Scientist: A methionine on a target helix sits against the antibody, beside an exposed strand edge. The target is a bacterial DUF4325 domain-containing protein: MTFFALKEFGSVLTGREYGKTIYGTLAEKLVHPAGLDFEGVESMGSSFGDEIVIPIARDQGNKIVVRNANQVITSCLMDIAEENQISIEIELRH

The starting Fv, with its heavy chain (HC) and light chain (LC) each numbered sequentially, is: VH: QVQLVESGGGVVQPGGSLRLSCAASGFTFSRSTMHWVRQVPGKGLEWVAIIYGKGYLWYYADSVQGRFTISRDNSKKTLFLRMNSLRAEDTAVYYCAKDLKGTNAFDYWGQGTLVTVSS VL: DIQMTQSPSTLSASVGDRVTITCRASQGDSDNFAWYQQKPGKAPKLLIYKASTLASGVPSRFSGSGSGTEFTLTITSLQPEDFATYYCQQLDLDITFGQGTKVEIK

Predicted complex (target, then binder):
């Protein structure tokens, strides 16, 4: 499983259009199953999260593993997961 | 009245597997975050795993990550813990616990089920 | 890793005493703490959550306070049913319990 480090795009990740741009960059390199690494990310907006998490999960059976999510990120991920019927496992420490 | 009843504990050899169940009643199970917590007899408490009410998000304590699987069946009001690759240090009483309104505090606990891992 | 340290580990007291149990987190600055009471052979019972909020049905002689890395549980007039082991708990994602404080009859 390949994990993409989101800290390379900032510590505060917001905006739907920014999410679309980042997903476009990742999509060229995606090998499923893929995961996301939130080390160094302090917060994420739901619009940004939607544009990254949903398309990755849809291409791998509606499931995604994420790493190093803090409590703010986890709350956002919970909303995305429930609204979109996507299963998310968090690895607290990696 | 809120009730949580664990089952599936027993004696197993190192490397073995067990599946614990927790039957829930007296509250809206599908809206409640659920946890597993364990306690070595005569010792302290250790949180094990969490699963959110609709079952779409979950995570584990480092000590069990990759070996244990938490799951739920909301139609049967049942919480599960599948334990693989069991070790002696997994010997404990396992409690099913209800989260208090997303706070990670546990307002209701079952009576526990004993898991003994012995060589 | 967040470590939770309770003091004292054991406390001898008489009925009617005021007792205080302290819990320290190795890091953190939140008020996401809880306190539990446990008697032998029974599951823990929630007393306090969010550092100071009394759980339903818990007597008012129990109180919690503190913030950041130091929290206290106070029993203002110890009753016979209060002789038990008490655990603190951090409520952040990395849910961690203290090692316990046994309150014994003097």
């Amino acid at each position: 499983m390949t994990f993409f480090a989101l800290k390379e795009f900032g510590s505060v990740l917001t905006g739907r259009e920014y999410g679309k741009t980042i997903y476009g960059t990742l999509a060229e390199k995606l090998v499923h199953p893929a995961g996301l690494d939130f080390e160094g990310v302090e917060s994420m907006g739901s619009s940004f999260g939607d544009e990254i998490v949903i398309p990755i999960a849809r291409d791998q059976g509606n499931k995604i593993v994420v790493r190093n999510a803090n409590q703010v990120i986890t709350s956002c991920l919970m909303d995305i997961a429930e609204e979109n019927q996507i299963s998310i496992e968090i690895e607290l420490r990696h | 009245q809120v009730q949580l009843v664990e089952s599936g504990g027993g004696v197993v050899q190192p490397g073995g597997s067990l599946r614990l169940s927790c039957a829930a009643s007296g509250f809206t199970f599908s809206r409640s975050t659920m946890h597993w917590v364990r306690q070595v007899p005569g010792k302290g408490l250790e949180w094990v795993a969490i699963i959110y009410g609709k079952g779409y998000l979950w995570y584990y304590a480092d000590s069990v990550q990759g070996r244990f699987t938490i799951s739920r069946d909301n139609s049967k009001k049942t919480l599960f813990l599948r334990m693989n690759s069991l070790r002696a240090e997994d010997t404990a009483v396992y409690y099913c616990a209800k989260d208090l309104k997303g706070t990670n505090a546990f307002d209701y606990w079952g009576q526990g089920t004993l898991v003994t891992v012995s060589s | 890793d967040i470590q939770m340290t309770q003091s004292p580990s054991t406390l001898s007291a008489s009925v009617g005493d005021r007792v205080t149990i302290t819990c320290r987190a190795s890091q953190g600055d939140s008020d996401n703490f809880a306190w539990y009471q446990q008697k032998p052979g029974k599951a823990p019972k929630l007393l306090i959550y969010k550092a100071s909020t009394l759980a339903s049905g818990v007597p008012s002689r129990f109180s919690g306070s503190g913030s950041g890395t130091e929290f206290t549980l106070t029993i203002t007039s110890l009753q016979p049913e209060d002789f038990a082991t008490y655990y603190c708990q951090q409520l952040d994602l990395d849910i961690t319990f203290g090692q316990g404080t046994k309150v014994e009859i003097k």

Colleague: That is target Met78. HC CDR-H2 covers it and pairs with the strand at Ile88 and Ile90, while LC CDR-L3 lies near Gln71. All structures and outcomes here are computed, not measured, and may be mistaken.

Scientist: What do HC Y56R and LC D92G do?

Colleague: They are predicted to be very harmful. HC Tyr56 lies against target Ala81, Glu82 and Gln85, whereas LC Asp92 only grazes Gln71. Arginine may suit that patch poorly, but the variant has no reliable placement to inspect.

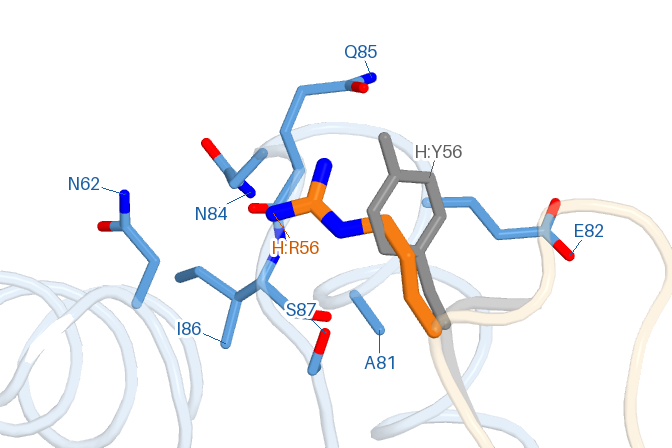
HC Y56R overlaid on the earlier pose near target Ala81, Glu82 and Gln85, with the old side chain gray, the new orange and the target blue. Each close-up shows one of several predicted models, with close polar atoms joined by dashes; some don't hold up in repeat predictions, and the text doesn't count them.

Scientist: And HC Y56E and W58L with LC D92E and D94N?

Colleague: Binding is much less likely, by the model, and the pose is uncertain. HC Trp58 normally covers the target strand, and LC Asp94 forms a salt bridge with Arg93. The edits shrink one, neutralize the other and may put an acid beside target Glu82.

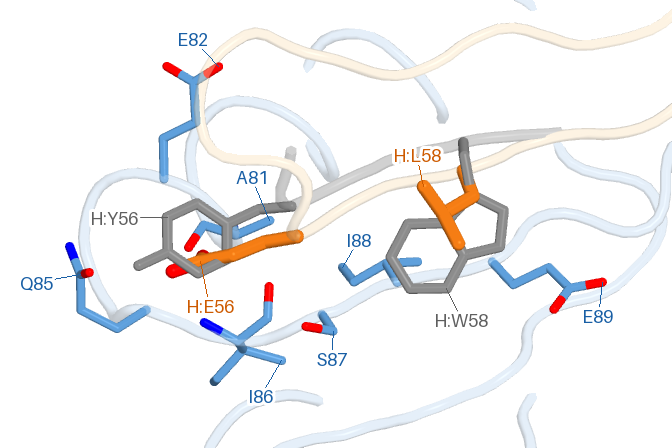
HC Y56E and W58L overlaid on the earlier pose near target Glu82, Ser87 and Glu89.

Scientist: What about HC S32D and G102D?

Colleague: The pair is predicted to be beneficial and becomes the incumbent. Neither position, in CDR-H1 and CDR-H3 respectively, touches the target consistently before or after, and HC Asp62 loses its salt bridge to Arg93. The contacts do not explain the gain.

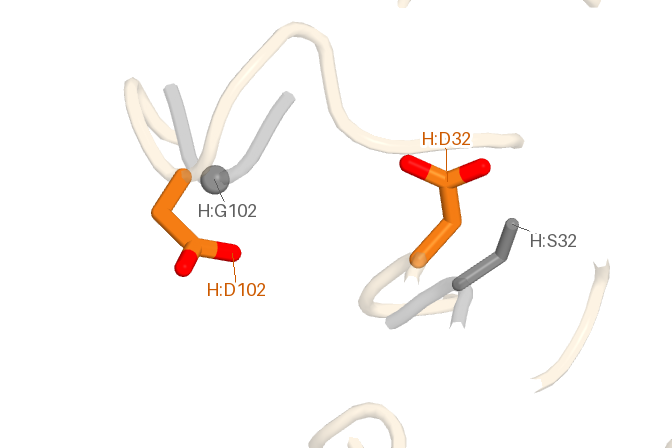
HC S32D and G102D, with no target residue close enough to draw.

Scientist: How do HC Y56F, L57F and W58Y fare with LC L93T?

Colleague: They are predicted to be strongly deleterious, leaving no dependable pose. In the incumbent, HC Leu57 nestles among target Leu77, Met78, Ile88 and Ile90. Phenylalanine might crowd that hydrophobic groove, though the other edits could matter too.

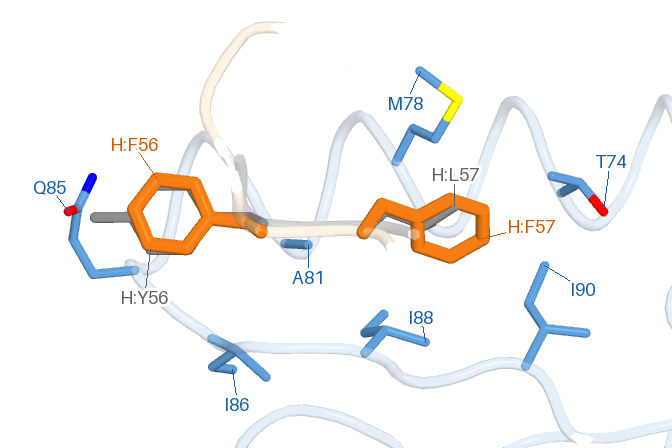
HC Y56F and L57F near target Met78, Ala81 and Ile88.

Scientist: Suppose we take HC Y52T and Y56L?

Colleague: That is predicted to be harmful. HC Thr52 keeps the tyrosine's contact with target Met78 and adds a hydrogen bond to Glu82. HC Leu56 retains the backbone bond to Ile88 but trades Glu82 for Ile86. Elsewhere, the HC Trp58 hydrogen bond to Glu89 and the LC Asp1 salt bridge to Arg93 disappear, perhaps outweighing the new bond.

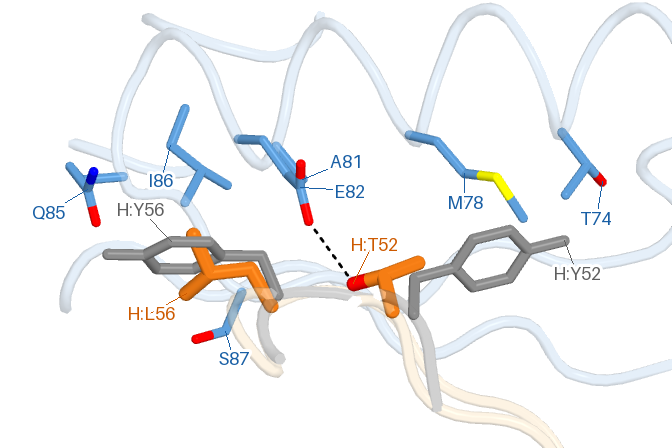
HC Y52T and Y56L near target Met78, Ala81 and Glu82.

Scientist: And HC Y56N with LC N32F, L93G and D94S?

Colleague: The model makes this variant far less likely to bind and cannot place it reliably. LC Asn32 is peripheral, but LC Leu93 contacts target Asn70, Gln71, Thr74 and Leu92. Glycine removes that side chain, while serine forfeits the charge that pairs with Arg93.

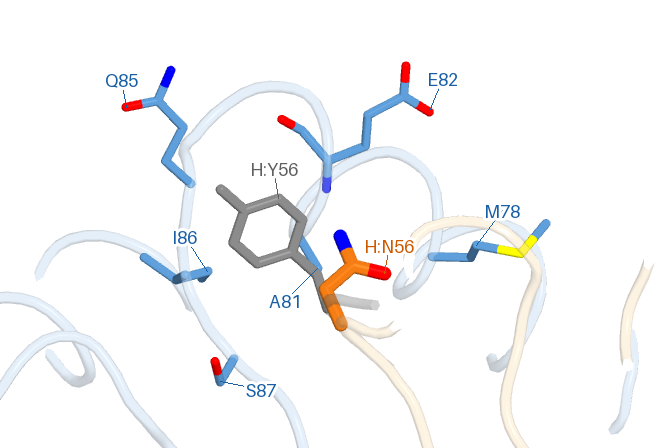
HC Y56N near target Ala81, Glu82 and Gln85.

Scientist: What does LC L93Q do alone?

Colleague: It is predicted to be helpful and joins the incumbent. Glutamine still rests against target Asn70, Gln71 and Leu92, and now hydrogen-bonds to Thr74 and the backbones of Ala69 and Gln71. Its amide plausibly satisfies polar groups that leucine can only cover. The HC Asp62 salt bridge also returns.

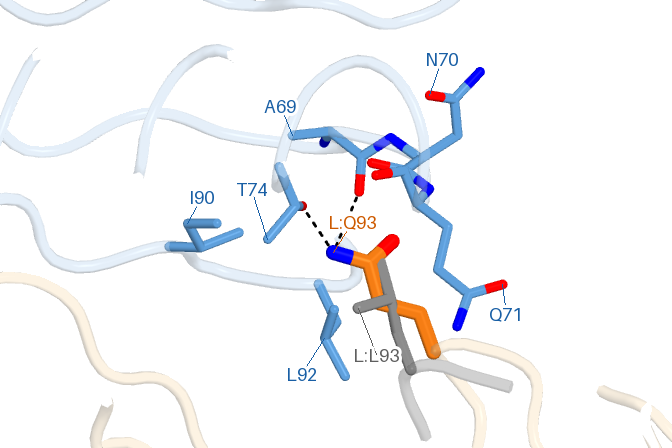
LC L93Q near target Ala69, Gln71 and Thr74.

Scientist: How about HC Y52W, Y56I and L57Y with LC L91F?

Colleague: These are predicted to be highly deleterious, with no trustworthy pose. LC Leu91 only brushes target Gln71, but HC Tyr52 and Leu57 both meet Met78. Enlarging them together may overfill the space against the helix.

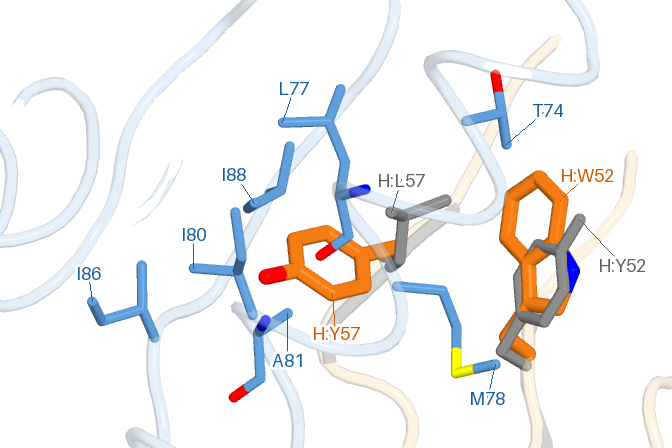
HC Y52W and L57Y overlaid on the earlier pose near target Thr74, Leu77 and Met78.

Scientist: And HC Y56F and Y59K with LC N32T and L91V?

Colleague: The predicted effect is very harmful. HC Phe56 keeps the tyrosine's contacts, and HC Lys59 still reaches target Ile90 and Leu92, though a charge probably suits them less than a ring. LC Val91 stays marginal, and LC Thr32 slips away from Gln71. More tellingly, perhaps, LC Gln93 loses its bonds to Ala69 and Thr74, and HC Trp58 loses its packing against Ile88.

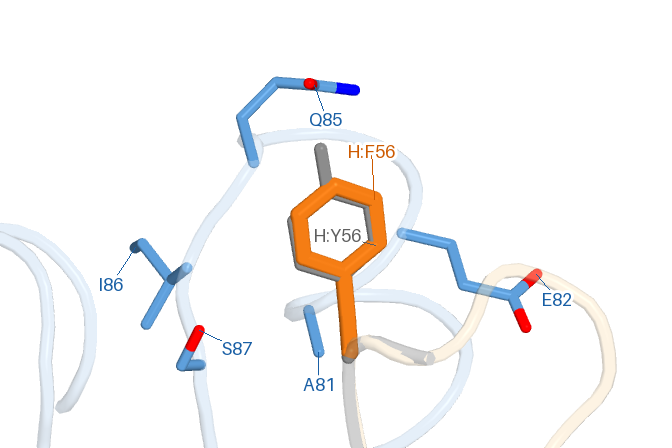
HC Y56F near target Ala81, Glu82 and Gln85.

Scientist: What happens with HC L57F and N104D plus LC L91V and D92H?

Colleague: Binding becomes much less likely, by the model, and the placement is unresolved. HC Asn104, LC Leu91 and LC Asp92 only skim target Gln71, so suspicion falls on crowding by HC Phe57, although nothing isolates it.

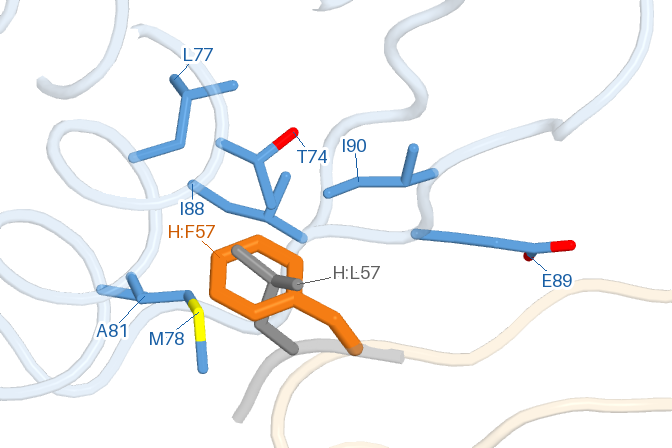
HC L57F near target Leu77, Met78 and Ile90.

Scientist: And HC Y56L by itself?

Colleague: It is predicted to be neutral, so the incumbent stays. Leucine gives up target Ile86 but keeps Ala81, Glu82, Gln85 and the backbone bond to Ile88. The ring seems dispensable, which points toward HC Y52T in the earlier pairing.

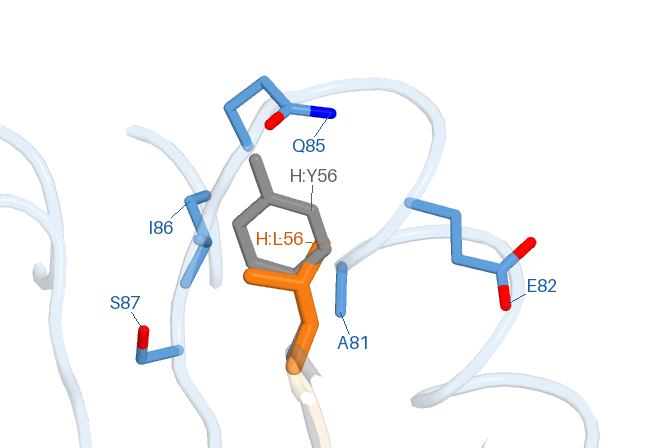
HC Y56L near target Ala81, Gln85 and Ile86.

Scientist: What if HC Y56L comes with HC S30N, R31D and LC D94E?

Colleague: This combination is predicted to be beneficial, and all of it enters the incumbent. HC Leu56 behaves as before, and the CDR-H1 positions remain without consistent target contact. LC Glu94 loses the salt bridge, merely brushing target Leu92 and Arg93. These contacts leave the improvement unexplained.

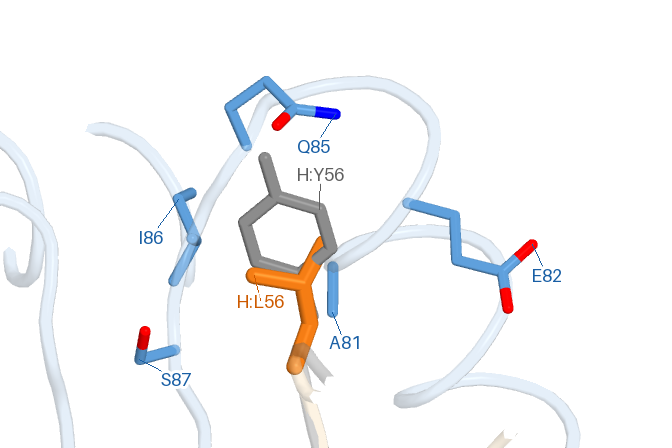
HC Y56L near target Ala81, Glu82 and Gln85.

Scientist: How do HC L57N and Y59W go with LC L91K and Q93S?

Colleague: They are predicted to be severely deleterious, and no firm pose emerges. HC Asn57 would bring a polar group into the hydrophobic groove, and LC Ser93 is probably too short for glutamine's bonds. HC Trp59 also adds bulk by target Ile90, while LC position 91 has no regular contact to lose.

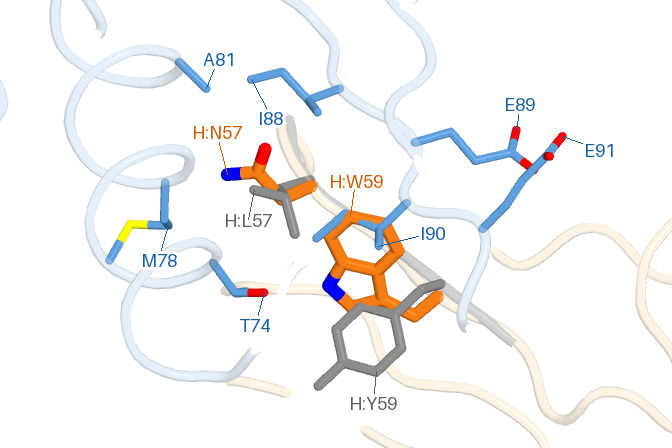
HC L57N and Y59W overlaid on the earlier pose near target Met78, Ile88 and Ile90.

Scientist: And HC Y52L and Y59I with LC L91I and D92T?

Colleague: This variant is far less likely to bind, by the model, with its position in doubt. The LC residues contribute little contact, but the HC tyrosines cover target Met78, Ile90 and Leu92. Smaller aliphatic side chains may not replace those broad rings.

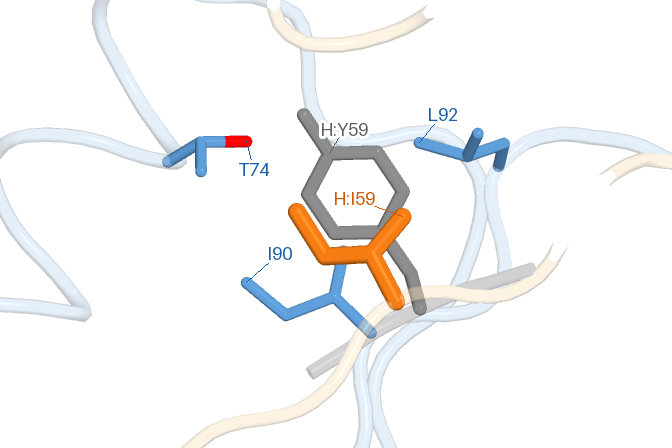
HC Y59I near target Thr74, Ile90 and Leu92.

Scientist: What about LC D92G alone?

Colleague: It is predicted to be harmless but no better, so it is not kept. Glycine grazes target Gln71 just as aspartate does. That suggests HC Y56R drives the first variant's loss, although the background now differs.

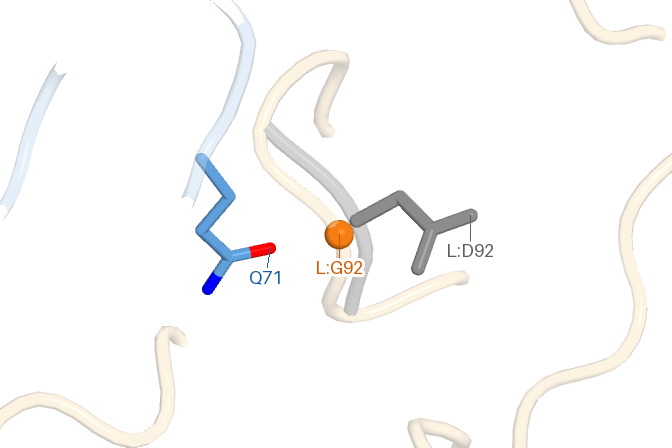
LC D92G near target Gln71.

Scientist: And HC Y52Q with LC E94Y?

Colleague: The pair is predicted to be harmful. HC Gln52 exchanges contact with target Met78 for a hydrogen bond to Glu82, and LC Tyr94 settles against Leu92. Meanwhile, HC Leu56 loses Glu82 and LC Gln93 loses its Thr74 bond. As with threonine, a new bond at HC position 52 seems insufficient compensation.

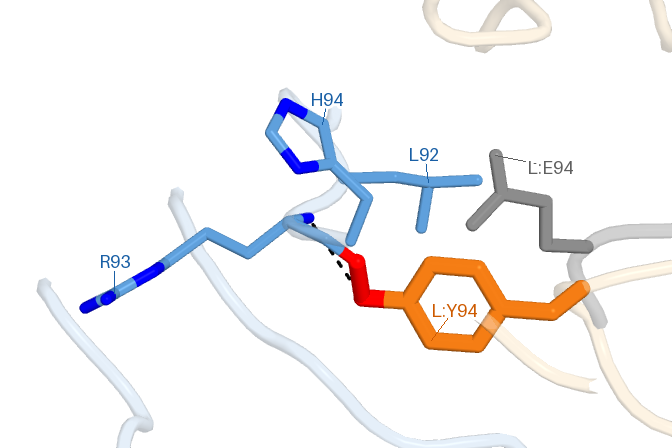
LC E94Y near target Leu92, Arg93 and His94.

Scientist: Which design comes out best?

Colleague: The incumbent carrying HC S30N, R31D, S32D, Y56L and G102D with LC L93Q and D94E. It is far more likely to bind than the start, by the model, and its predicted interface is confident: VH: QVQLVESGGGVVQPGGSLRLSCAASGFTFNDDTMHWVRQVPGKGLEWVAIIYGKGLLWYYADSVQGRFTISRDNSKKTLFLRMNSLRAEDTAVYYCAKDLKDTNAFDYWGQGTLVTVSS VL: DIQMTQSPSTLSASVGDRVTITCRASQGDSDNFAWYQQKPGKAPKLLIYKASTLASGVPSRFSGSGSGTEFTLTITSLQPEDFATYYCQQLDQEITFGQGTKVEIK

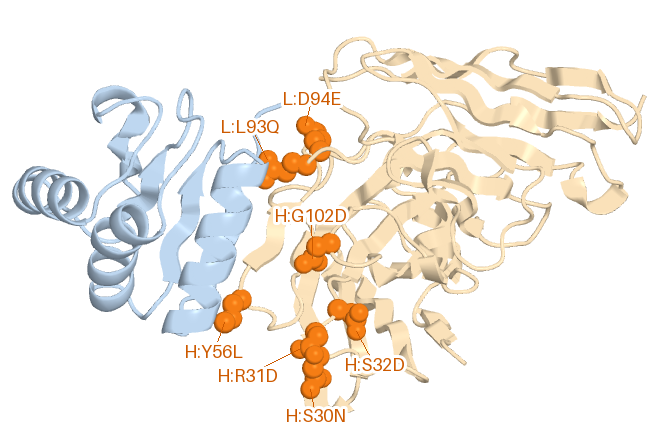
The whole final complex, with the target pale blue, the binder pale orange and changed side chains as orange spheres.

Scientist: So what does this target want?

Colleague: The predictions favor CDR-H2 backbone pairing with target Ile88 and Ile90, with HC Trp58 over the strand and HC Leu57 in the groove beside it. They favor tyrosines at HC 52 and 59, covering target Met78, Ile90 and Leu92, and either leucine or tyrosine at HC 56. The clearest single gain is LC Gln93, whose amide reaches target Ala69 and Thr74. Salt bridges to target Arg93 appear optional, and acidic residues in CDR-H1 and CDR-H3 accompany gains for unclear reasons.

Avoid bulky or polar replacements at HC 57, charges at HC 56, loss of the rings at HC 52, 58 and 59, and short side chains at LC 93. Those cautions are inferences, since they come from variants with several edits at once.